Substitutions in a minibinder against EIIAB-Man

A leucine on a helix of the target, EIIAB-Man, lies in the middle of the binding site, with other hydrophobic side chains beside it and charged ones along the rim. Structures and outcomes here are all computed: each verdict comes from a prediction of the complex, with no experiment behind it.

Target sequence: MKINLVRIDDRLIHGQVATVWSKEANAQRIIICSDEVAKDQIRKTLLLQVGPPGVKVSVVDVAKAVRVYNNPKYEKDTVFFLYTCPQDVLRMAEAGVPIKSVNIGGMAFKTGKTQITKAVSVDESDIAAFKKLHEMGIELEIRPVATDKKVDLMSKIEGIEG

Starting binder, a helical minibinder of 89 residues: MKATLEQVIKVMKQFVKAYEEAKKNKQSPYQVYKSFKQRARESGGETSDDFAEYLELFLNIFRKVKDPKSLMKLIEKLEKIFEEEKEED

Predicted starting complex, target first:
Amino acid sequence: MKINLVRIDDRLIHGQVATVWSKEANAQRIIICSDEVAKDQIRKTLLLQVGPPGVKVSVVDVAKAVRVYNNPKYEKDTVFFLYTCPQDVLRMAEAGVPIKSVNIGGMAFKTGKTQITKAVSVDESDIAAFKKLHEMGIELEIRPVATDKKVDLMSKIEGIEG
Amino acid sequence: MKATLEQVIKVMKQFVKAYEEAKKNKQSPYQVYKSFKQRARESGGETSDDFAEYLELFLNIFRKVKDPKSLMKLIEKLEKIFEEEKEED
């Protein structure tokens, strides 16, 4: 399985994600990887229907995503992995999936989070996960829109304590 | 959470009916879509607000599918899921 894009977007598939980012990734498949979303049968059912033409959508938990990545049946598949949070990306990377770069497209503000850009807000748990991903040599770049200039996430969270 | 699911399914059905009535009356079905899209946006302020997220996803499916029969089949599938989860309470 060839990983063409790893993106965090807490709204998952909305507006431009299906048309712009899937085309940018040149992916045959969008795999939504979230323990929380995988348990929500309503959200899962809806998400399976919103994919762009010619692109398959799957919703799996992290453990299943690791098994799918390692399955020889899908060795030639090109994939866009889509996450709601950095903690699930970290679990995927710690399981040995070779993630090189993570795009941060959106993490909505909620009470208890610190807004670091217009599109991205983080709490202490998010920061801890991002720091670990960074220590693993993984690029963390903020771009809500594919044509935006990359913004280094670590530069935005440096000095923030949870 | 169960009340939220029941409420969103009701609104999804209202959308399909309003869309069909607009087409029947030679009115703009797109204005029905925009009206319901605005309602979804106004009801959500956090990603944990399941009502707003479910309705927005459903309306995004409409933009792709644009077929009331397919939308009603999807609603029926969601109703079945809702009834099964209700029995597990």

That leucine is the target's L46, and its hydrophobic neighbours are I42, L47 and V50. The target's R11, D40 and R43 supply charge nearby. The binder meets this surface mainly with helices 3 and 4, with some contact from helix 1. Every substitution is in the binder and is made on the incumbent, the best design up to that point.

Design 1. I61L is expected to weaken the complex with the target severely. In the incumbent, I61 on helix 3 rests against the target's L46, Q49 and V50; with leucine there, the binder has no reliable placement. The two side chains have the same size and similar hydrophobicity, but leucine branches one carbon further from the backbone. The inference is that this spot is sensitive to shape. I61 stays.

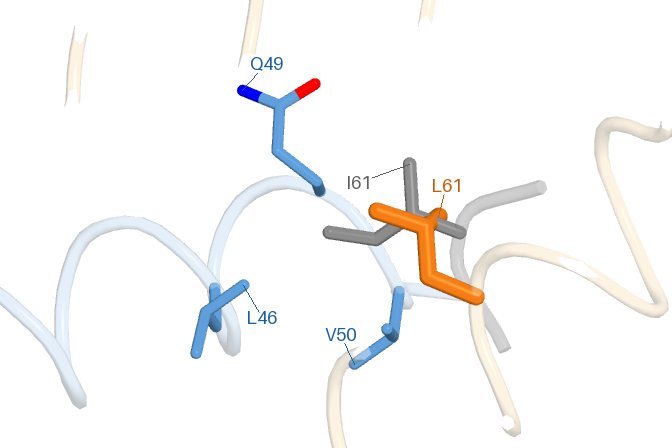
I61L beside the target's L46, Q49 and V50, with the old side chain gray, the new one orange and target residues blue, as in all the close-ups. In every panel, a dashed line is a polar contact in that particular model; the text counts only contacts that most of the models share.

Design 2. With K77I applied, predicted binding is greatly reduced. K77 on helix 4 lies against the target's T45, and the variant gives no dependable model of the complex. Lysine can offer its long, flexible carbon chain for packing while keeping its charge in water. A short, branched isoleucine may be unable to do that job, although a single contact hardly explains so large a loss. K77 stays.

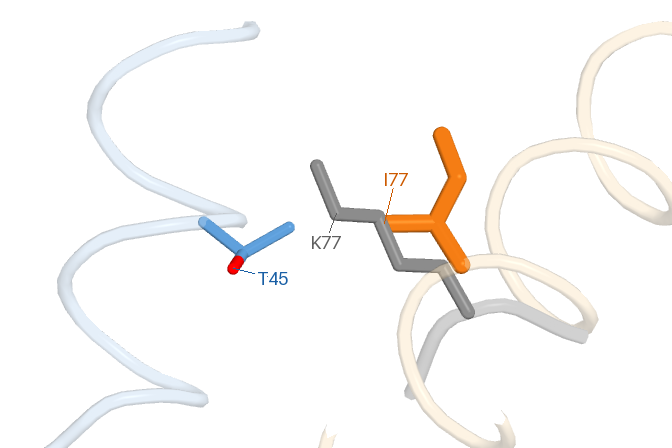
K77I next to the target's T45.

Design 3. In terms of binding the target, L5V presumably makes the binder superior to the incumbent. This helix 1 position touches the target's I42 both before and after the change. Valine keeps the hydrophobic contact with one carbon fewer, which may let the helices settle more closely around I42, but the contacts themselves show no cause for the gain. L5V is carried forward.

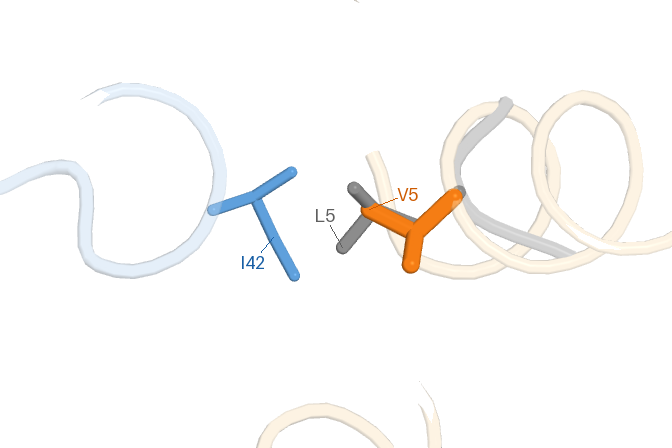
L5V next to the target's I42.

Design 4. When V5L+M12G+L78Y is introduced, the modelled complex is much weaker. Beforehand, the binder's V5 meets the target's I42, M12 on helix 1 meets L46, and L78 on helix 4 lies across I42, T45 and L46. Afterwards the binding arrangement is uncertain. V5L undoes the previous gain, glycine removes a hydrophobic side chain and tends to loosen a helix, and tyrosine brings a large ring with a polar tip to a nonpolar contact. Any of these could contribute, and none is kept.

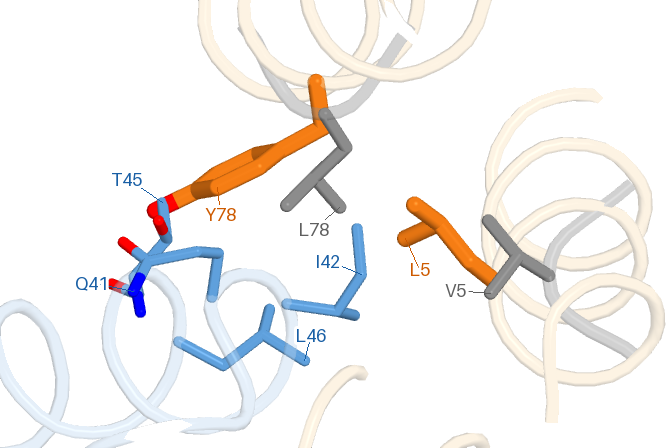
L78Y and V5L, with the variant laid onto the earlier design's pose, near the target's Q41, I42, T45 and L46.

Design 5. Relative to the incumbent, L57F weakens the predicted association. L57 on helix 3 sits against the target's L46, L47 and V50. Phenylalanine keeps L46 and L47 but loses V50, while the binder's E53 picks up packing against the target's R43. A flat, rigid ring probably fits this aliphatic patch less well than leucine does, and the added contact evidently does not compensate. L57 stays.

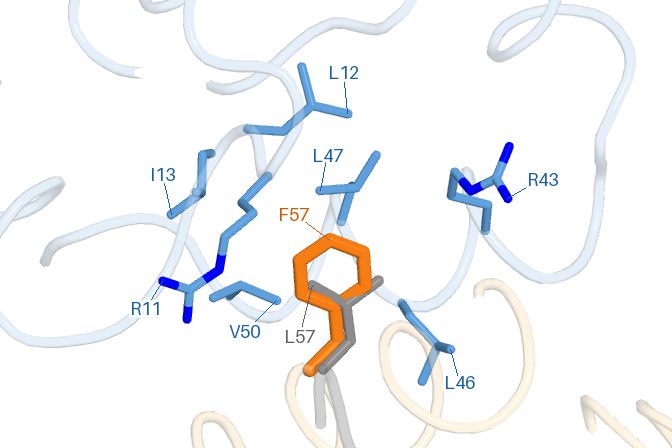
L57F among the target's R11, L12, I13, R43, L46, L47 and V50.

Design 6. Y54V is expected to weaken the complex sharply. Y54 on helix 3 hydrogen-bonds to the target's D40 and packs against D40, I42, R43 and L46, bridging the charged rim and the hydrophobic centre. With valine, no trustworthy binding mode emerges. Valine has neither the reach of the ring nor a hydroxyl, so it probably gives up both the packing and the hydrogen bond. Y54 stays.

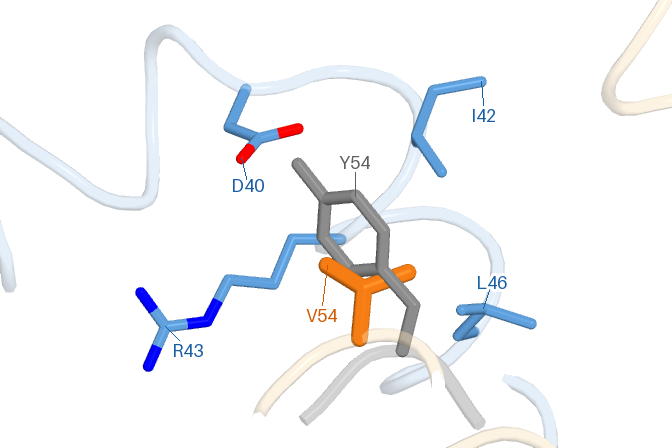
Y54V facing the target's D40, I42, R43 and L46.

Design 7. With N60A applied, binding is presumably enhanced. N60 on helix 3 only grazes the target's I13, H14, G15 and V50, and alanine retains just a light touch on V50. A polar amide at an interface can pay for shedding water without gaining a hydrogen bond in return. Alanine would avoid that cost and also favors helix formation, so either effect may be at work. N60A joins L5V in the incumbent.

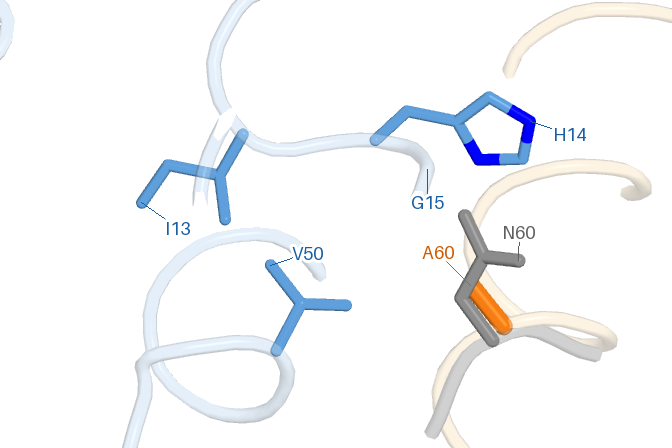
N60A near the target's I13, H14, G15 and V50.

Design 8. For predicted binding, I61P leaves the binder far inferior to the incumbent. The isoleucine's contacts with the target's L46, Q49 and V50 give way to a complex that cannot be modelled with confidence. Proline lacks the backbone NH that a helix needs and may distort helix 3. Since even leucine fares badly here, losing the isoleucine's particular fit could be damaging enough without any distortion. I61 stays.

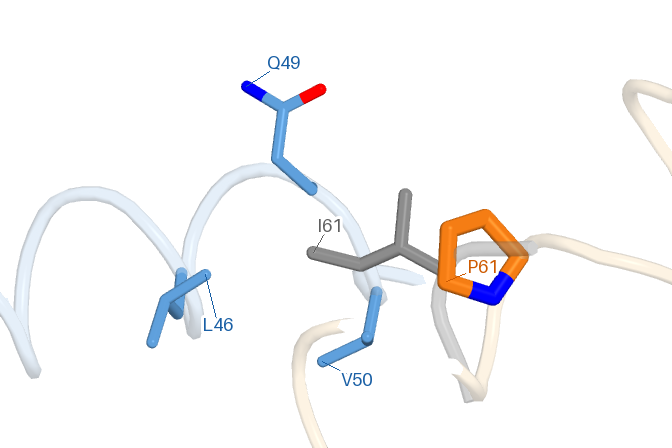
I61P beside the target's L46, Q49 and V50.

Design 9. When L78R is introduced, the computed complex is far weaker. L78 covers the target's I42, T45 and L46, whereas the arginine variant finds no well-defined position on the target. None of those residues offers a countercharge, so burying arginine among them is likely to be costly. This isolates a change at position 78, as design 4 does not, and suggests a need for a nonpolar side chain. L78 stays.

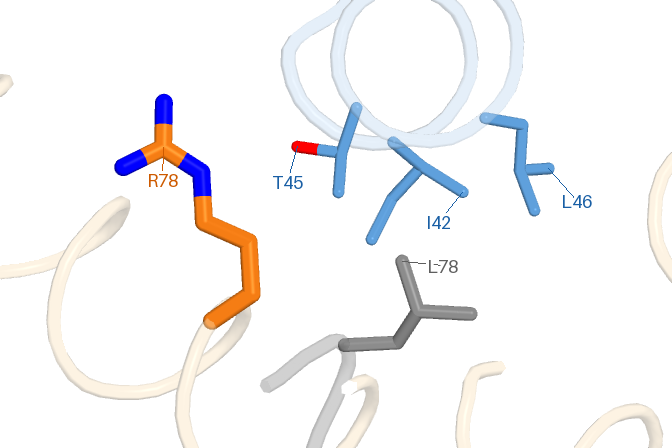
L78R, with the variant laid onto the earlier design's pose, near the target's I42, T45 and L46.

Design 10. Relative to the incumbent, D50N+K77R+L78P greatly weakens the modelled association. The binder's D50, on helix 3, forms a salt bridge with the target's R43 while lying near the like-charged D40. K77 contacts the target's T45, and L78 contacts I42, T45 and L46. The variant has no reliable pose. Proline in helix 4, in place of a well-packed leucine, is a plausible culprit, but the neutralized D50 and the bulkier charged group at 77 cannot be judged separately. All are discarded.

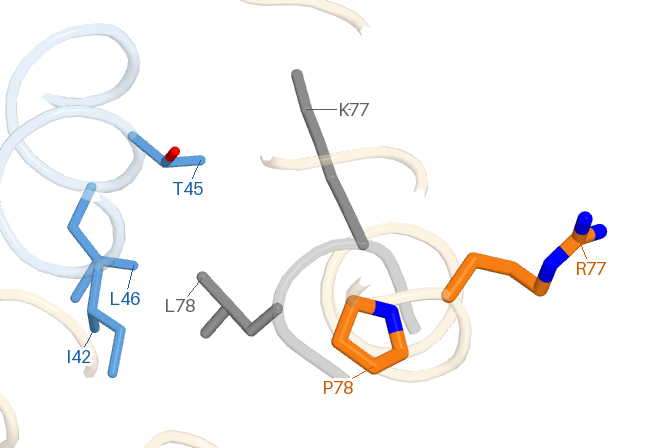
L78P and K77R near the target's I42, T45 and L46.

Design 11. E85T is expected to leave the complex essentially unchanged. E85 on helix 4 only brushes the target's Q41, and threonine makes no consistent contact. The position appears peripheral, with little depending on the glutamate's charge or length. The incumbent is retained, with E85.

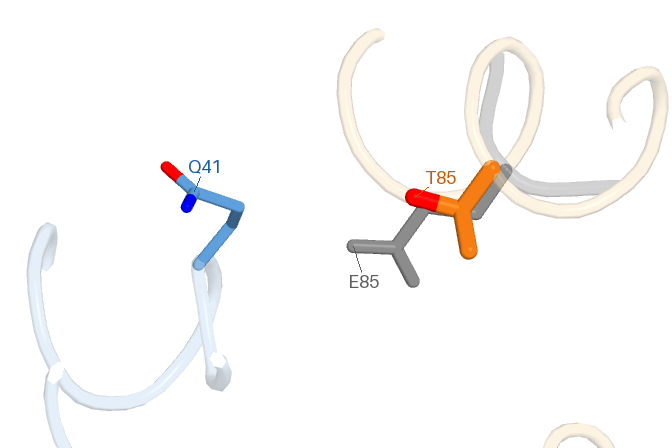
E85T near the target's Q41.

Design 12. With Y54Q applied, predicted binding falls steeply. The tyrosine's hydrogen bond to the target's D40 and its packing on D40, I42, R43 and L46 are replaced by an uncertain arrangement. Glutamine can donate hydrogen bonds but has no broad nonpolar face. Together with design 6, this suggests that neither a small hydrophobe nor a flexible polar group can stand in for the hydroxyl-bearing ring. Y54 stays.

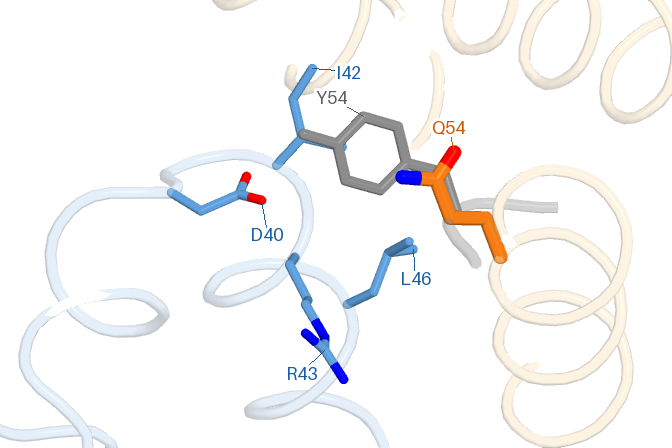
Y54Q facing the target's D40, I42, R43 and L46.

Design 13. In terms of binding, D50E presumably makes the binder inferior to the incumbent. Aspartate pairs with the target's R43 despite the nearby D40, while glutamate holds no lasting contact with the target. The charge is the same, so the extra methylene may carry the carboxylate out of position, costing the salt bridge that this incumbent makes. D50 stays.

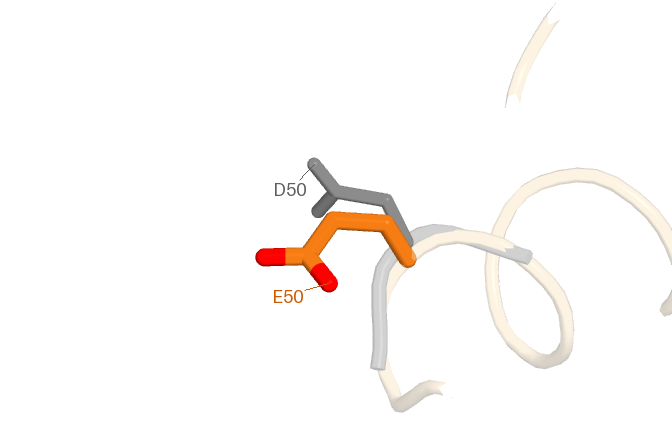
D50E, with the old binder laid onto the new pose and no target residue close enough to be drawn.

Design 14. When D49E is introduced, the predicted complex is about as tight as before. D49 on helix 3 makes only glancing contact with the target's K110, and the longer glutamate forms a salt bridge with it. An ion pair at the edge of an interface competes with water and restrains flexible side chains, which may be why this one brings no clear gain. D49 stays.

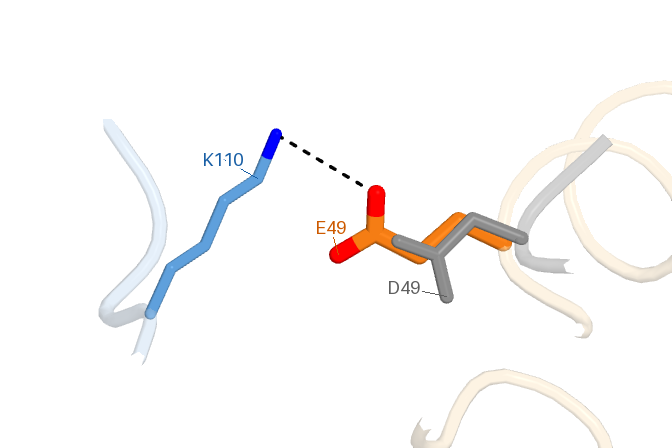
D49E next to the target's K110.

Design 15. Relative to the incumbent, E53I+F82L+E85I strengthens the computed association. On helix 3, E53 has a salt bridge to the target's R43, and I53 packs against that arginine instead. The salt bridge from the binder's D50 to R43 also disappears. On helix 4, F82 and E85 skim the target's I42 and Q41 respectively, and neither replacement keeps a regular contact. Arginine's carbon chain and flat end can make a good surface for a hydrophobe, which may offset the lost ion pairs. The helix 4 changes could also act through the binder's own fold, so no single substitution earns the credit. All three are carried forward.

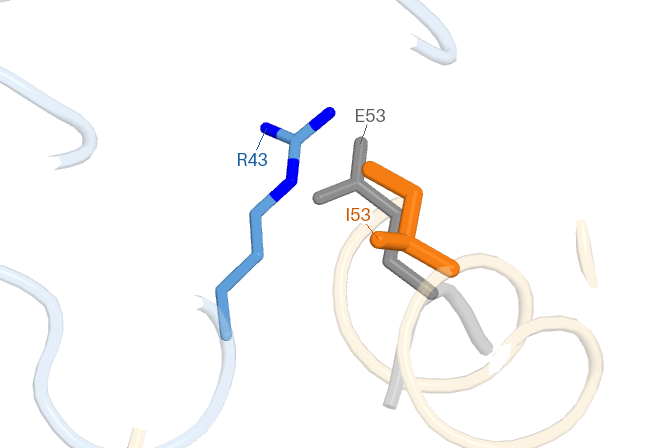
E53I next to the target's R43.

Design 16. P29T+R39K+D50T is expected to leave the complex much as it is. Positions 29 and 39, on helix 2, have no sustained contact with the target before or after. D50 now lacks its salt bridge but remains near the target's D40, and threonine removes that like-charge approach without adding a contact. The contrast with design 13 may reflect D50 having less to lose in this incumbent, though the accompanying changes blur the comparison. The substitutions are not adopted.

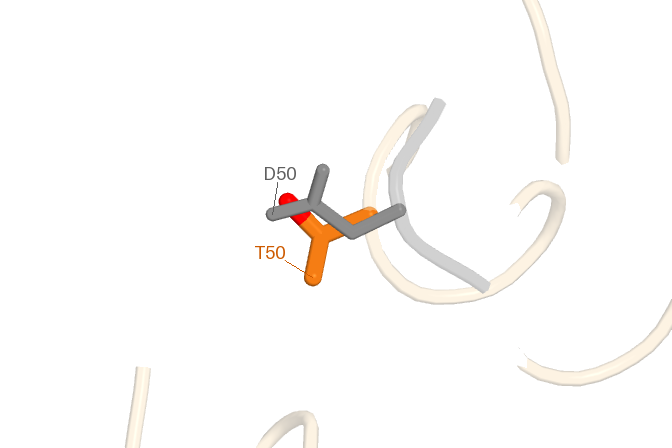
D50T, with no target residue close enough to be drawn.

The best design overall is design 15, which carries L5V+E53I+N60A+F82L+E85I. It is predicted to bind far better than the starting binder, and its interface is modelled with confidence.

Final sequence: MKATVEQVIKVMKQFVKAYEEAKKNKQSPYQVYKSFKQRARESGGETSDDFAIYLELFLAIFRKVKDPKSLMKLIEKLEKILEEIKEED

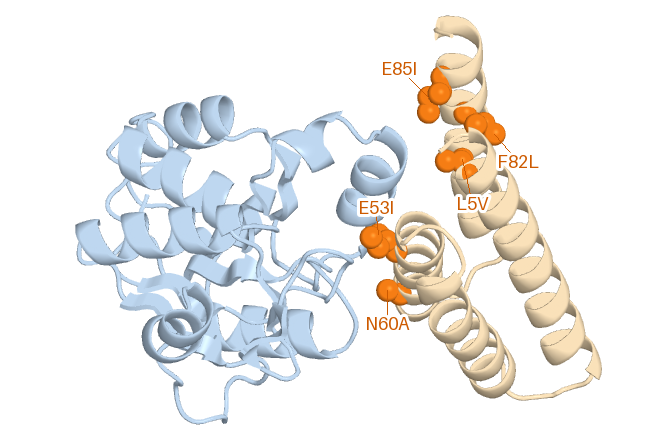
The whole final complex, with the target pale blue, the binder pale orange and the side chains that differ from the start as orange spheres.

The predictions favor a binder that covers the target's I42, L46, L47 and V50 with closely fitted hydrophobic side chains. On helix 3, that means leucine rather than phenylalanine at 57, isoleucine at 61, and a tyrosine at 54 that both packs and hydrogen-bonds to the target's D40. On helix 4, it means leucine at 78 and lysine rather than isoleucine at 77, against the target's T45. Smaller side chains are preferred at two flanking positions, valine at 5 and alanine at 60. The binder's I81 packs on the target's Q41, I42 and T45, E56 pairs with R11, and K64 hydrogen-bonds to the backbone of Q49 and G51, but these positions go untested.

Rim charges appear more negotiable. The target's R43 accepts packing from I53 in place of salt bridges, at least alongside F82L+E85I. The binder's D49 pairs with the target's K110 in the final model, and lengthening it earlier brings no predicted gain. The predictions disfavor arginine at 78, proline in the contact helices, valine or glutamine at 54, and the assumption that a conservative swap such as I61L or D50E is harmless.